# A nanobody against an L7Ae-family protein from Tepidibacter

The surface in question lay on a Tepidibacter protein of the ribosomal L7Ae/L30e/S12e/Gadd45 family, where a helix with a basic face ran beside a loop and some hydrophobic side chains. The binder was a nanobody (VHH) of 118 residues. Nothing here was measured: all structures and binding effects were computational predictions.

Target sequence: MDLQSLRNEKKVIGTKQAIRALKENKAKVVFIAQDAEKHVTKHVEELSKQNNVDIIYVDFMEELGRSCNIQVGAAIVAVLK

Starting nanobody: QVQLQESGGGLVQAGGSLRLSCAASGTTISNKDLGWYRQAPGKERELVAGIDDDGSTNYADSVKSRFTISRDNAKNTVYLQMNSLKPEDTAVYYCAAAYDLGDGVAYWGQGTQVTVSS

Here is the predicted structure of the unmutated complex.
Amino acid sequence: MDLQSLRNEKKVIGTKQAIRALKENKAKVVFIAQDAEKHVTKHVEELSKQNNVDIIYVDFMEELGRSCNIQVGAAIVAVLK
Amino acid sequence: QVQLQESGGGLVQAGGSLRLSCAASGTTISNKDLGWYRQAPGKERELVAGIDDDGSTNYADSVKSRFTISRDNAKNTVYLQMNSLKPEDTAVYYCAAAYDLGDGVAYWGQGTQVTVSS
């Protein structure tokens, strides 16, 4: 799955919503912006690996946010099954 | 597009109370974290109170038991009840909305001045 596909996917935006989706086994893949602060994204990385969910890294929060049709940057987006 | 509009600020004597309101337009708050921040002259903006989408709240130690954050999703509005006000509470208070406050604020209000006189 690539960034351009994200526009058409069921998804949640934000670290807490992503963690919730991962814990409920509802996440199919997570996108993480590399310019987000590491303390923000680290737990999602660990949880994704534990749950065998693929991680796709995006260079910038602005780019990830734009792919979700929001006017702000996004640190994490979780695509739902 | 998205706007957060604060109201309820003003001048109050120490020991008094104020209730701040923040009405959102251009987005719904029901799936967002909301917060009140404040900034006194010469100081950094600090989180005073937050309320997440499930209603869980958190407060700065300096305001615990005196301030109460609440949300009314039907009115698209967040509130800050401020009791037992002290001169140290004097600041510009900003409403904030985020997909997750821990990830950073997505939208800021313009701010409302609160001045507590002794």
């Amino acid at each position: 799955m690539d960034l351009q596909s994200l526009r058409n996917e069921k998804k949640v935006i934000g670290t807490k919503q992503a963690i919730r989706a991962l814990k409920e086994n509802k996440a199919k893949v997570v996108f993480i912006a590399q310019d987000a602060e590491k303390h923000v994204t680290k737990h999602v990385e660990e949880l994704s690996k534990q749950n065998n969910v693929d991680i796709i890294y995006v260079d910038f929060m602005e780019e990830l946010g734009r792919s979700c049709n929001i006017q702000v940057g996004a640190a994490i987006v979780a695509v739902l099954k | 597009q998205v706007q957060l509009q604060e109201s309820g600020g003003g001048l109050v004597q120490a020991g008094g109370s104020l209730r701040l309101s923040c009405a959102a337009s251009g987005t719904t708050i029901s799936n967002k974290d909301l917060g009140w921040y404040r900034q006194a002259p010469g100081k950094e903006r600090e989180l005073v109170a937050g309320i997440d989408d499930d209603g869980s709240t958190n407060y700065a130690d300096s305001v615990k038991s005196r301030f109460t954050i609440s949300r009314d999703n039907a009115k698209n509005t967040v509130y800050l009840q401020m009791n037992s006000l002290k001169p140290e509470d004097t600041a510009v208070y900003y409403c904030a909305a985020a997909y997750d406050l821990g990830d950073g604020v997505a939208y800021w209000g313009q701010g409302t001045q609160v001045t507590v006189s002794s």

Numbering is sequential along each chain and follows no antibody scheme. The target's helix carried Thr15, Lys16, Gln17 and Arg20, just after Ile13 and Gly14. The loop ran from Ile70 to Ala75, with Val40, Met61 and Ile76 nearby. Each variant was made from, and compared with, the best design so far, called the baseline. The first baseline was the starting nanobody, which could not be placed reliably on the target.

## N31S + A106W

The predicted binding verdict on N31S + A106W was a decline. The changes shortened a polar side chain in CDR1 and put a large aromatic ring into CDR3. Neither design had a dependable bound position, so no contact could explain the result.

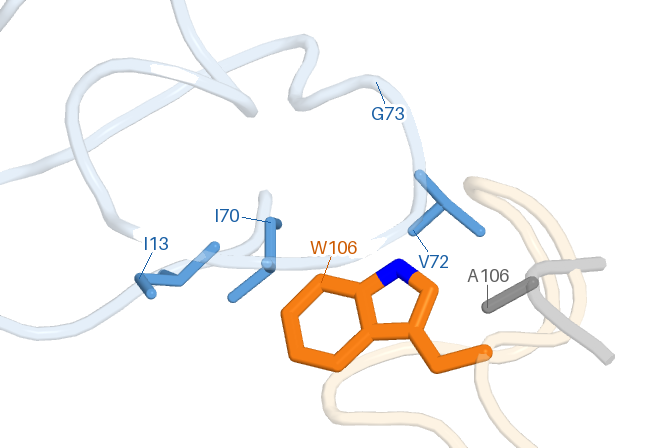
A106W near the target's Ile13, Ile70, Val72 and Gly73, with the old side chain gray, the new one orange and target residues blue. Each close-up shows one of several predicted models, with close polar atoms joined by dashes; some don't hold up in repeat predictions, and the text doesn't count them.

## D33E + D52Y

The D33E + D52Y variant was predicted to bind less strongly than the baseline. It lengthened an acid in CDR1 and replaced another in CDR2 with an aromatic ring. The placement stayed uncertain, and the two effects could not be separated.

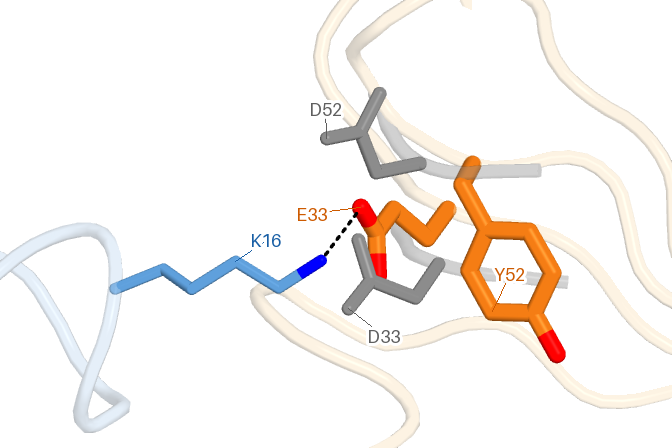
D33E + D52Y with the target's Lys16.

## D100L + Y107E

The D100L + Y107E variant looked like a step backward in the calculations. CDR3 lost an acid at one position and gained one in place of a ring at another. Again there was no trustworthy complex to interpret.

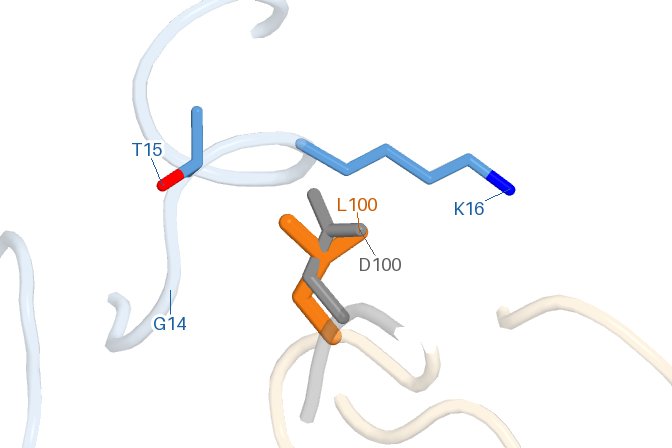
D100L beside the target's Gly14, Thr15 and Lys16.

## S56D

Introduced into the nanobody, S56D was a predicted setback for binding. The extra negative charge in CDR2 left the binding position unresolved, and the starting design remained the baseline.

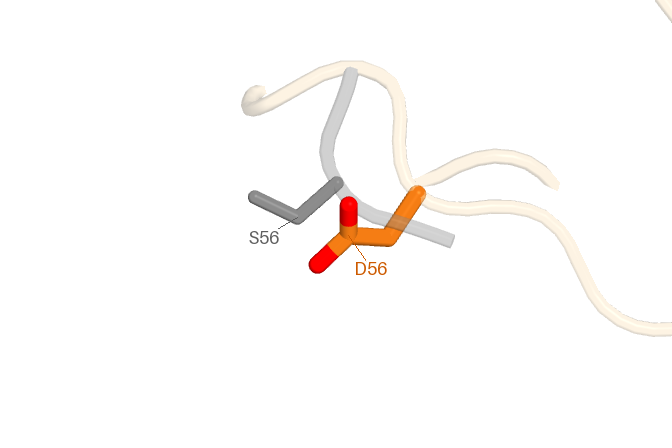
S56D, with no target residue close enough to draw.

## D103E + V105T

Grafting D103E + V105T onto the baseline improved its predicted grip, and a definite complex emerged. In CDR3, Glu103 hydrogen-bonded to the backbone of the target's Glu37 and lay against that residue, Val40 and Ala75. The binder's Thr105 touched the target's Met61 and Gly73 and hydrogen-bonded to the Gly73 backbone.

Glutamate reaches one carbon farther than aspartate, while threonine keeps valine's shape and adds a hydroxyl. Either could have helped engage exposed target backbone, so the credit belonged to the pair. Both were carried forward.

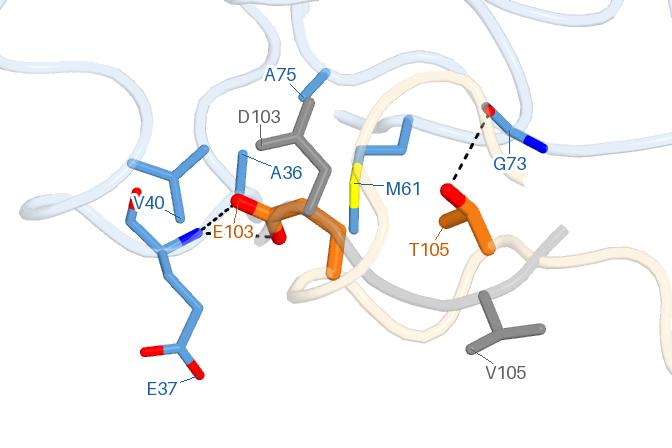
D103E + V105T among the target's Ala36, Glu37, Val40, Met61, Gly73 and Ala75, with the old binder laid onto the new pose.

## Y107S

Y107S left the nanobody a far weaker predicted binder. Tyr107, in CDR3, had rested against the target's Gln71 and Val72, and with serine the complex could no longer be placed reliably. Both residues offer a hydroxyl, so the missing ingredient was probably the ring, with its reach and broad surface.

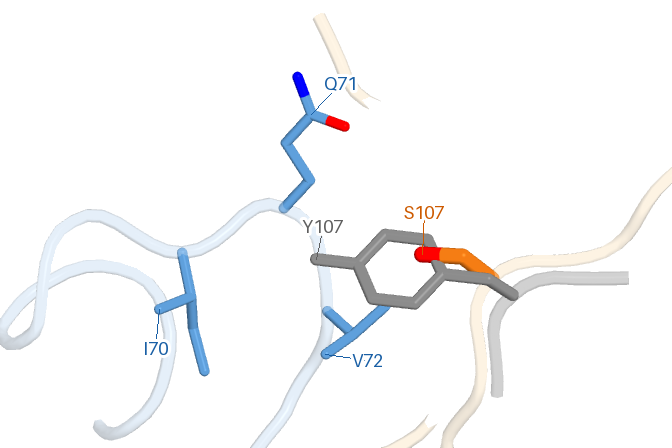
Y107S beside the target's Ile70, Gln71 and Val72.

## L101F

For L101F, the computed verdict was improved binding. Neither leucine nor phenylalanine at this CDR3 position touched the target consistently, but the binder's Glu103 gained contact with the target's Gly14. The ring may have helped shape the loop, although the contacts did not establish this. Phe101 joined the baseline.

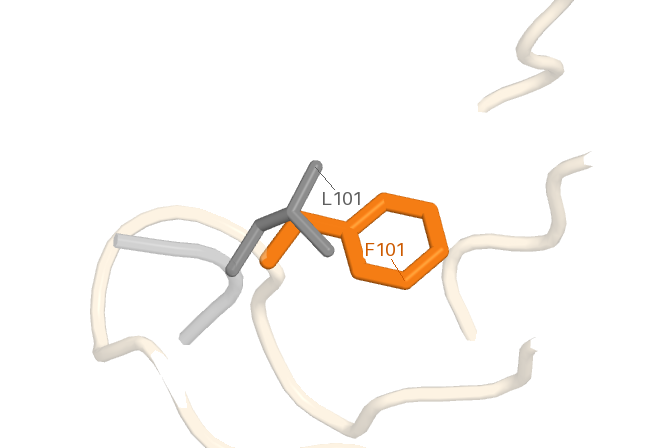
L101F, with no target residue within drawing range.

## D100G

The D100G variant was expected to bind less strongly than the baseline. Asp100, in CDR3, had lain against the target's Lys16, forming a salt bridge with its side chain and a hydrogen bond with its backbone. Glycine kept no steady contact.

The binder's Glu103 also lost its contacts with the target's Gly14 and Ala75 and met Val40, while Thr105 picked up Val72. Removing the carboxylate and adding flexibility apparently let the loop settle less favorably.

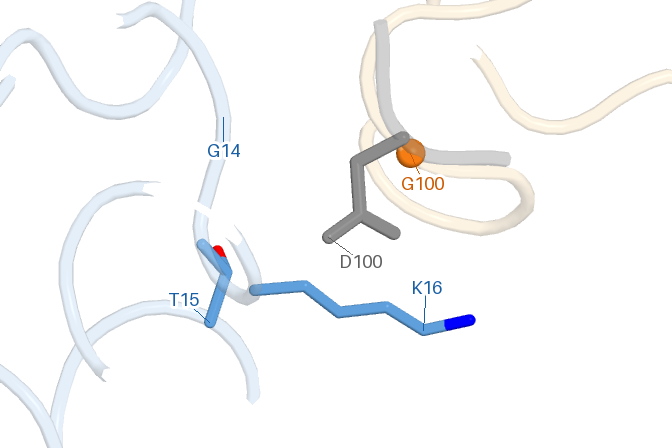
D100G beside the target's Gly14, Thr15 and Lys16.

## D54L

D54L looked like an improvement in predicted binding. Asp54, in CDR2, had made no lasting contact, whereas leucine leaned on the target's Arg20. An acid might seem the natural partner for arginine, but arginine also has a hydrocarbon stem and a flat face that a nonpolar neighbor can cover. That probably explained the gain, and Leu54 was kept.

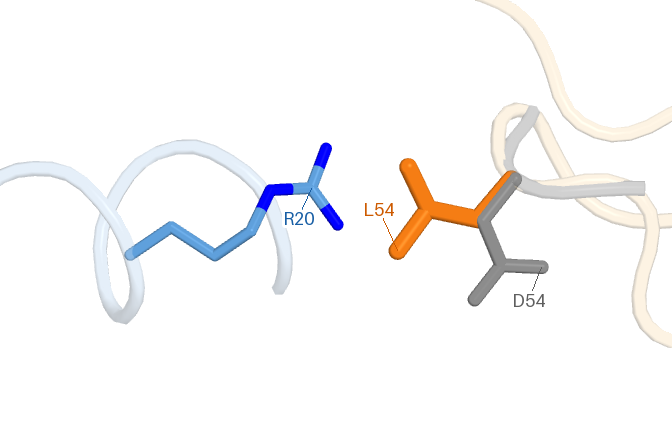
D54L with the target's Arg20.

## Y107N

Introducing Y107N was a major predicted setback. The baseline's Tyr107 had hydrogen-bonded to the backbone of the target's Gln71 and covered Gln71 and Val72. With asparagine, the binding position became uncertain. As with serine, a smaller polar group seemed unable to stand in for the ring.

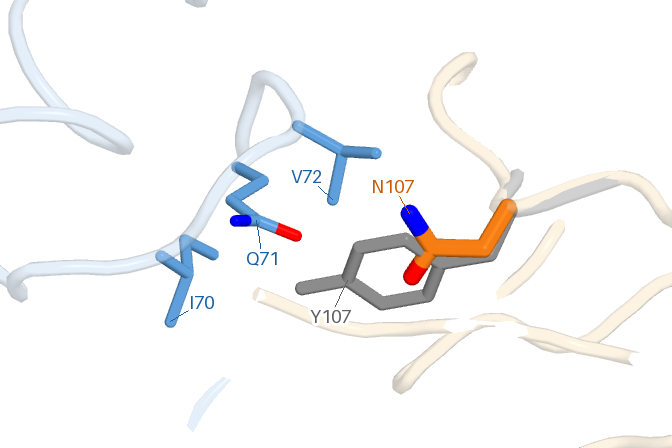
Y107N near the target's Ile70, Gln71 and Val72, with the variant laid onto the earlier design's pose.

## N31T + D53N

Grafting N31T + D53N onto the baseline greatly loosened its predicted grip, and no reliable complex remained. Asn31, in CDR1, had used its backbone to hydrogen-bond to the target's Gln17. Asp53, in CDR2, had formed a salt bridge with the target's Arg20. Neutral asparagine cannot keep that charge pairing, a plausible cost, but the change at position 31 could have mattered too.

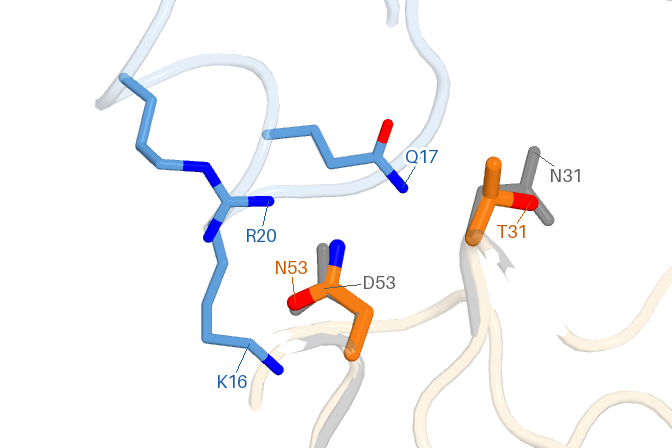
N31T + D53N near the target's Lys16, Gln17 and Arg20, with the variant laid onto the earlier design's pose.

## L54F + E103S

L54F + E103S made for a much weaker predicted binder, with no settled position. The binder's Leu54 had touched the target's Arg20. Glu103 had by now nestled against the target's Gly14, Thr15 and Ala75, hydrogen-bonding to Thr15 and to the backbones of Thr15 and Ala75. Serine was probably too short to span those partners, though the bulkier Phe54 could not be excluded as a cause.

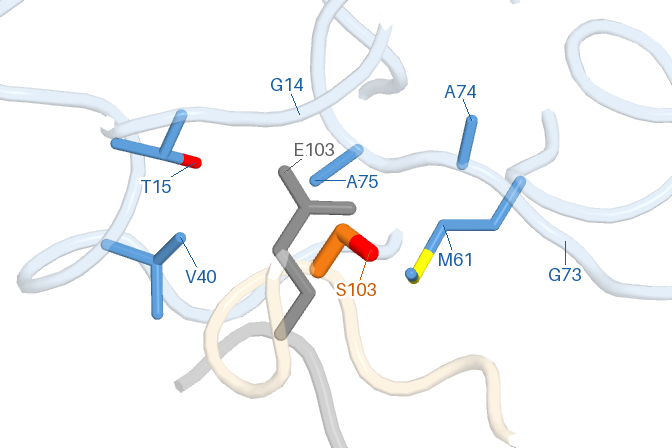
E103S among the target's Gly14, Thr15, Val40, Met61, Gly73, Ala74 and Ala75, with the variant laid onto the earlier design's pose.

## E103D

The predicted verdict on E103D was sharply worsened binding. Aspartate kept the hydrogen bonds to the target's Thr15 and still touched Ala75, but lost the Gly14 contact and the bond to the Ala75 backbone. The binder's Asp100 also lost its salt bridge with the target's Lys16.

This variant isolated length from charge. Glutamate's extra carbon apparently let it join both sides of the site while keeping the rest of CDR3 well positioned.

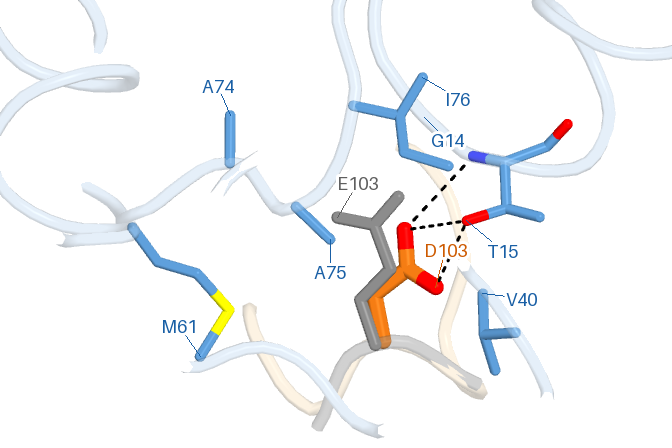
E103D among the target's Gly14, Thr15, Val40, Met61, Ala74, Ala75 and Ile76.

## D100T

The D100T variant was computed to bind far less strongly than the baseline. Threonine still touched the target's Lys16 and hydrogen-bonded to the Thr15 backbone, but Asp100's salt bridge and bond to the Lys16 backbone were gone. As with glycine, the binder's Glu103 lost its bond to the target's Ala75 and met Val40, while Thr105 met Val72. Together, the two variants suggested that the carboxylate both paired with the lysine and steadied the loop.

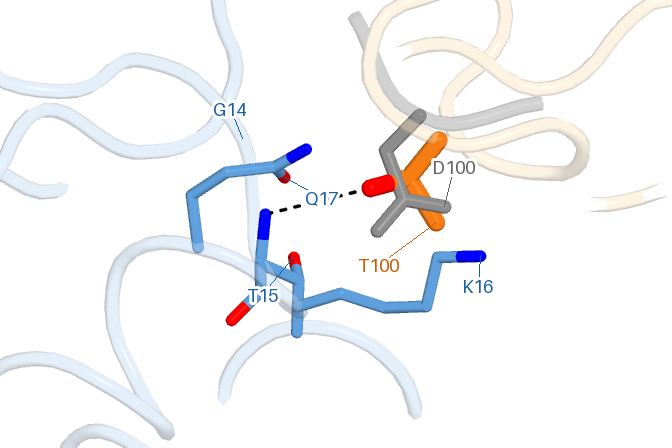
D100T beside the target's Gly14, Thr15, Lys16 and Gln17.

## N58I

N58I looked like a long step backward for predicted binding. Asn58, in CDR2, had no consistent target contact, yet with isoleucine the complex lost its defined placement. The contacts did not explain this result.

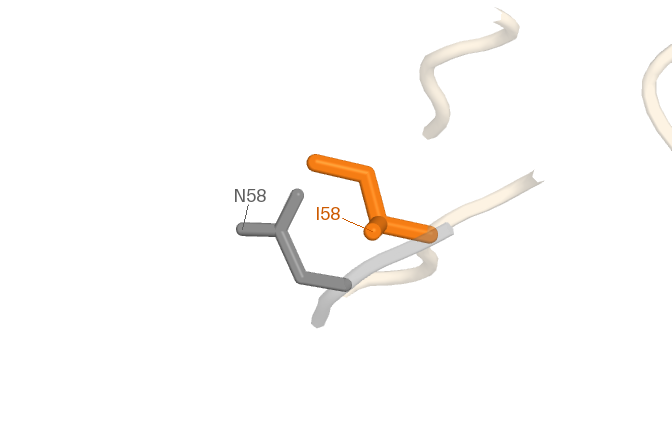
N58I, with no target residue near enough to show.

## L54I

Introduced into the baseline, L54I was roughly neutral for predicted binding. Isoleucine only grazed the target's Arg20, where leucine had sat against it. That it fared about as well suggested that nonpolar character mattered more here than a close fit. Leu54 stayed.

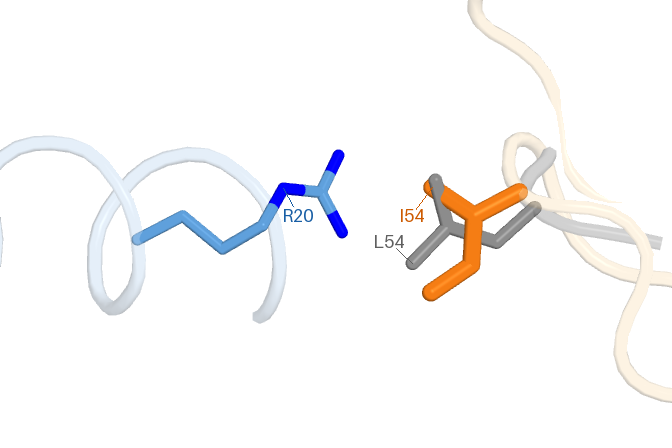
L54I with the target's Arg20.

## L54D + F101S

Grafting L54D + F101S onto the baseline severely loosened its predicted grip and left the placement uncertain. The first change undid the leucine that had touched the target's Arg20, and the second removed a ring with no steady target contact. Since an earlier baseline had formed a defined complex with Asp54 and Phe101, the lost placement pointed to Ser101. CDR3 may have needed a bulky hydrophobic residue there to hold its shape.

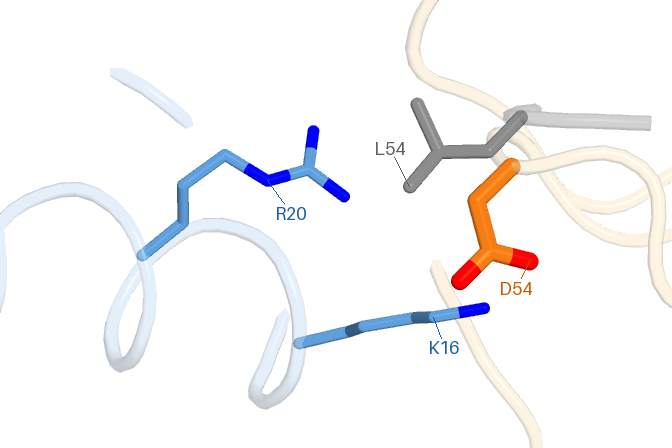
L54D near the target's Lys16 and Arg20.

## N31L

N31L left the nanobody a much poorer predicted binder, without a dependable bound position. The hydrogen bond from the binder's Asn31 to the target's Gln17 had come from the backbone, which leucine shares, so that contact alone did not explain the loss. Asparagine may have supported the CDR1 conformation that presented it.

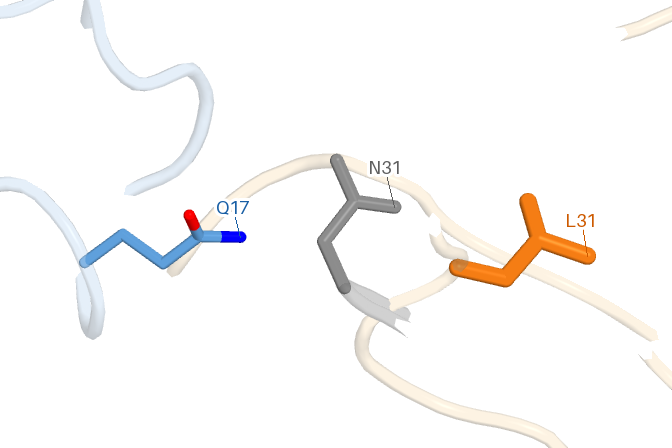
N31L near the target's Gln17, with the variant laid onto the earlier design's pose.

## D33E

For D33E, the predicted verdict was improved binding. Both aspartate and glutamate at this CDR1 position formed a salt bridge with the target's Lys16. The longer side chain may have made it with better geometry, though the contacts showed no difference. Glu33 was kept. The same change had fared worse alongside D52Y in the starting design, a reminder that a result belongs to its whole sequence.

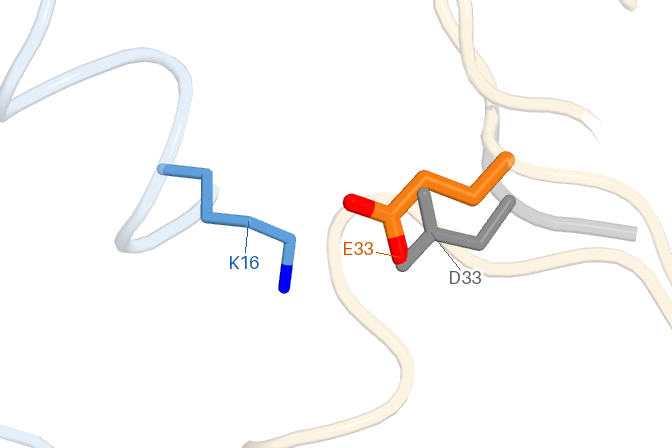
D33E with the target's Lys16.

## The resulting design

The best design carried D33E + D54L + L101F + D103E + V105T. It was predicted to bind far better than the start, with a confidently modelled interface.

Final nanobody: QVQLQESGGGLVQAGGSLRLSCAASGTTISNKELGWYRQAPGKERELVAGIDDLGSTNYADSVKSRFTISRDNAKNTVYLQMNSLKPEDTAVYYCAAAYDFGEGTAYWGQGTQVTVSS

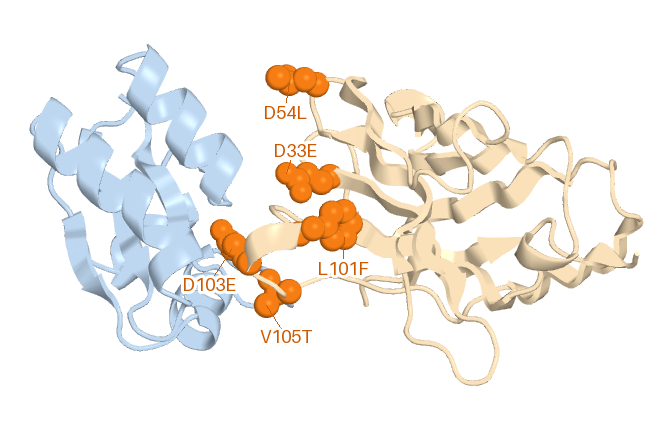
The whole final complex, with the target pale blue, the binder pale orange and the side chains that differ from the start as orange spheres.

## What this target wants from a binder

Along the target's helix, the predictions favored acids: the binder's Glu33 and Asp100 paired with Lys16, and Asp53 with Arg20. They also favored leucine or isoleucine at binder position 54, beside that arginine, and keeping Asn31, whose backbone met the target's Gln17. Between helix and loop, binder position 103 needed glutamate's length to link the target's Thr15 and Ala75.

Along the target's loop, the binder's Thr105 bonded to the Gly73 backbone and Tyr107 covered Gln71 and Val72. The binder's Tyr99 lay against the target's Ile13, Ile70 and Val72, and framework residues Gln1 and Val2 met Gln71, though none of these three was varied.

The predictions argued against neutralizing Asp100, shortening Glu103, or replacing Tyr107 with a small polar residue. They also favored keeping Phe101 and Asn58, which mattered even without steady contact with the target.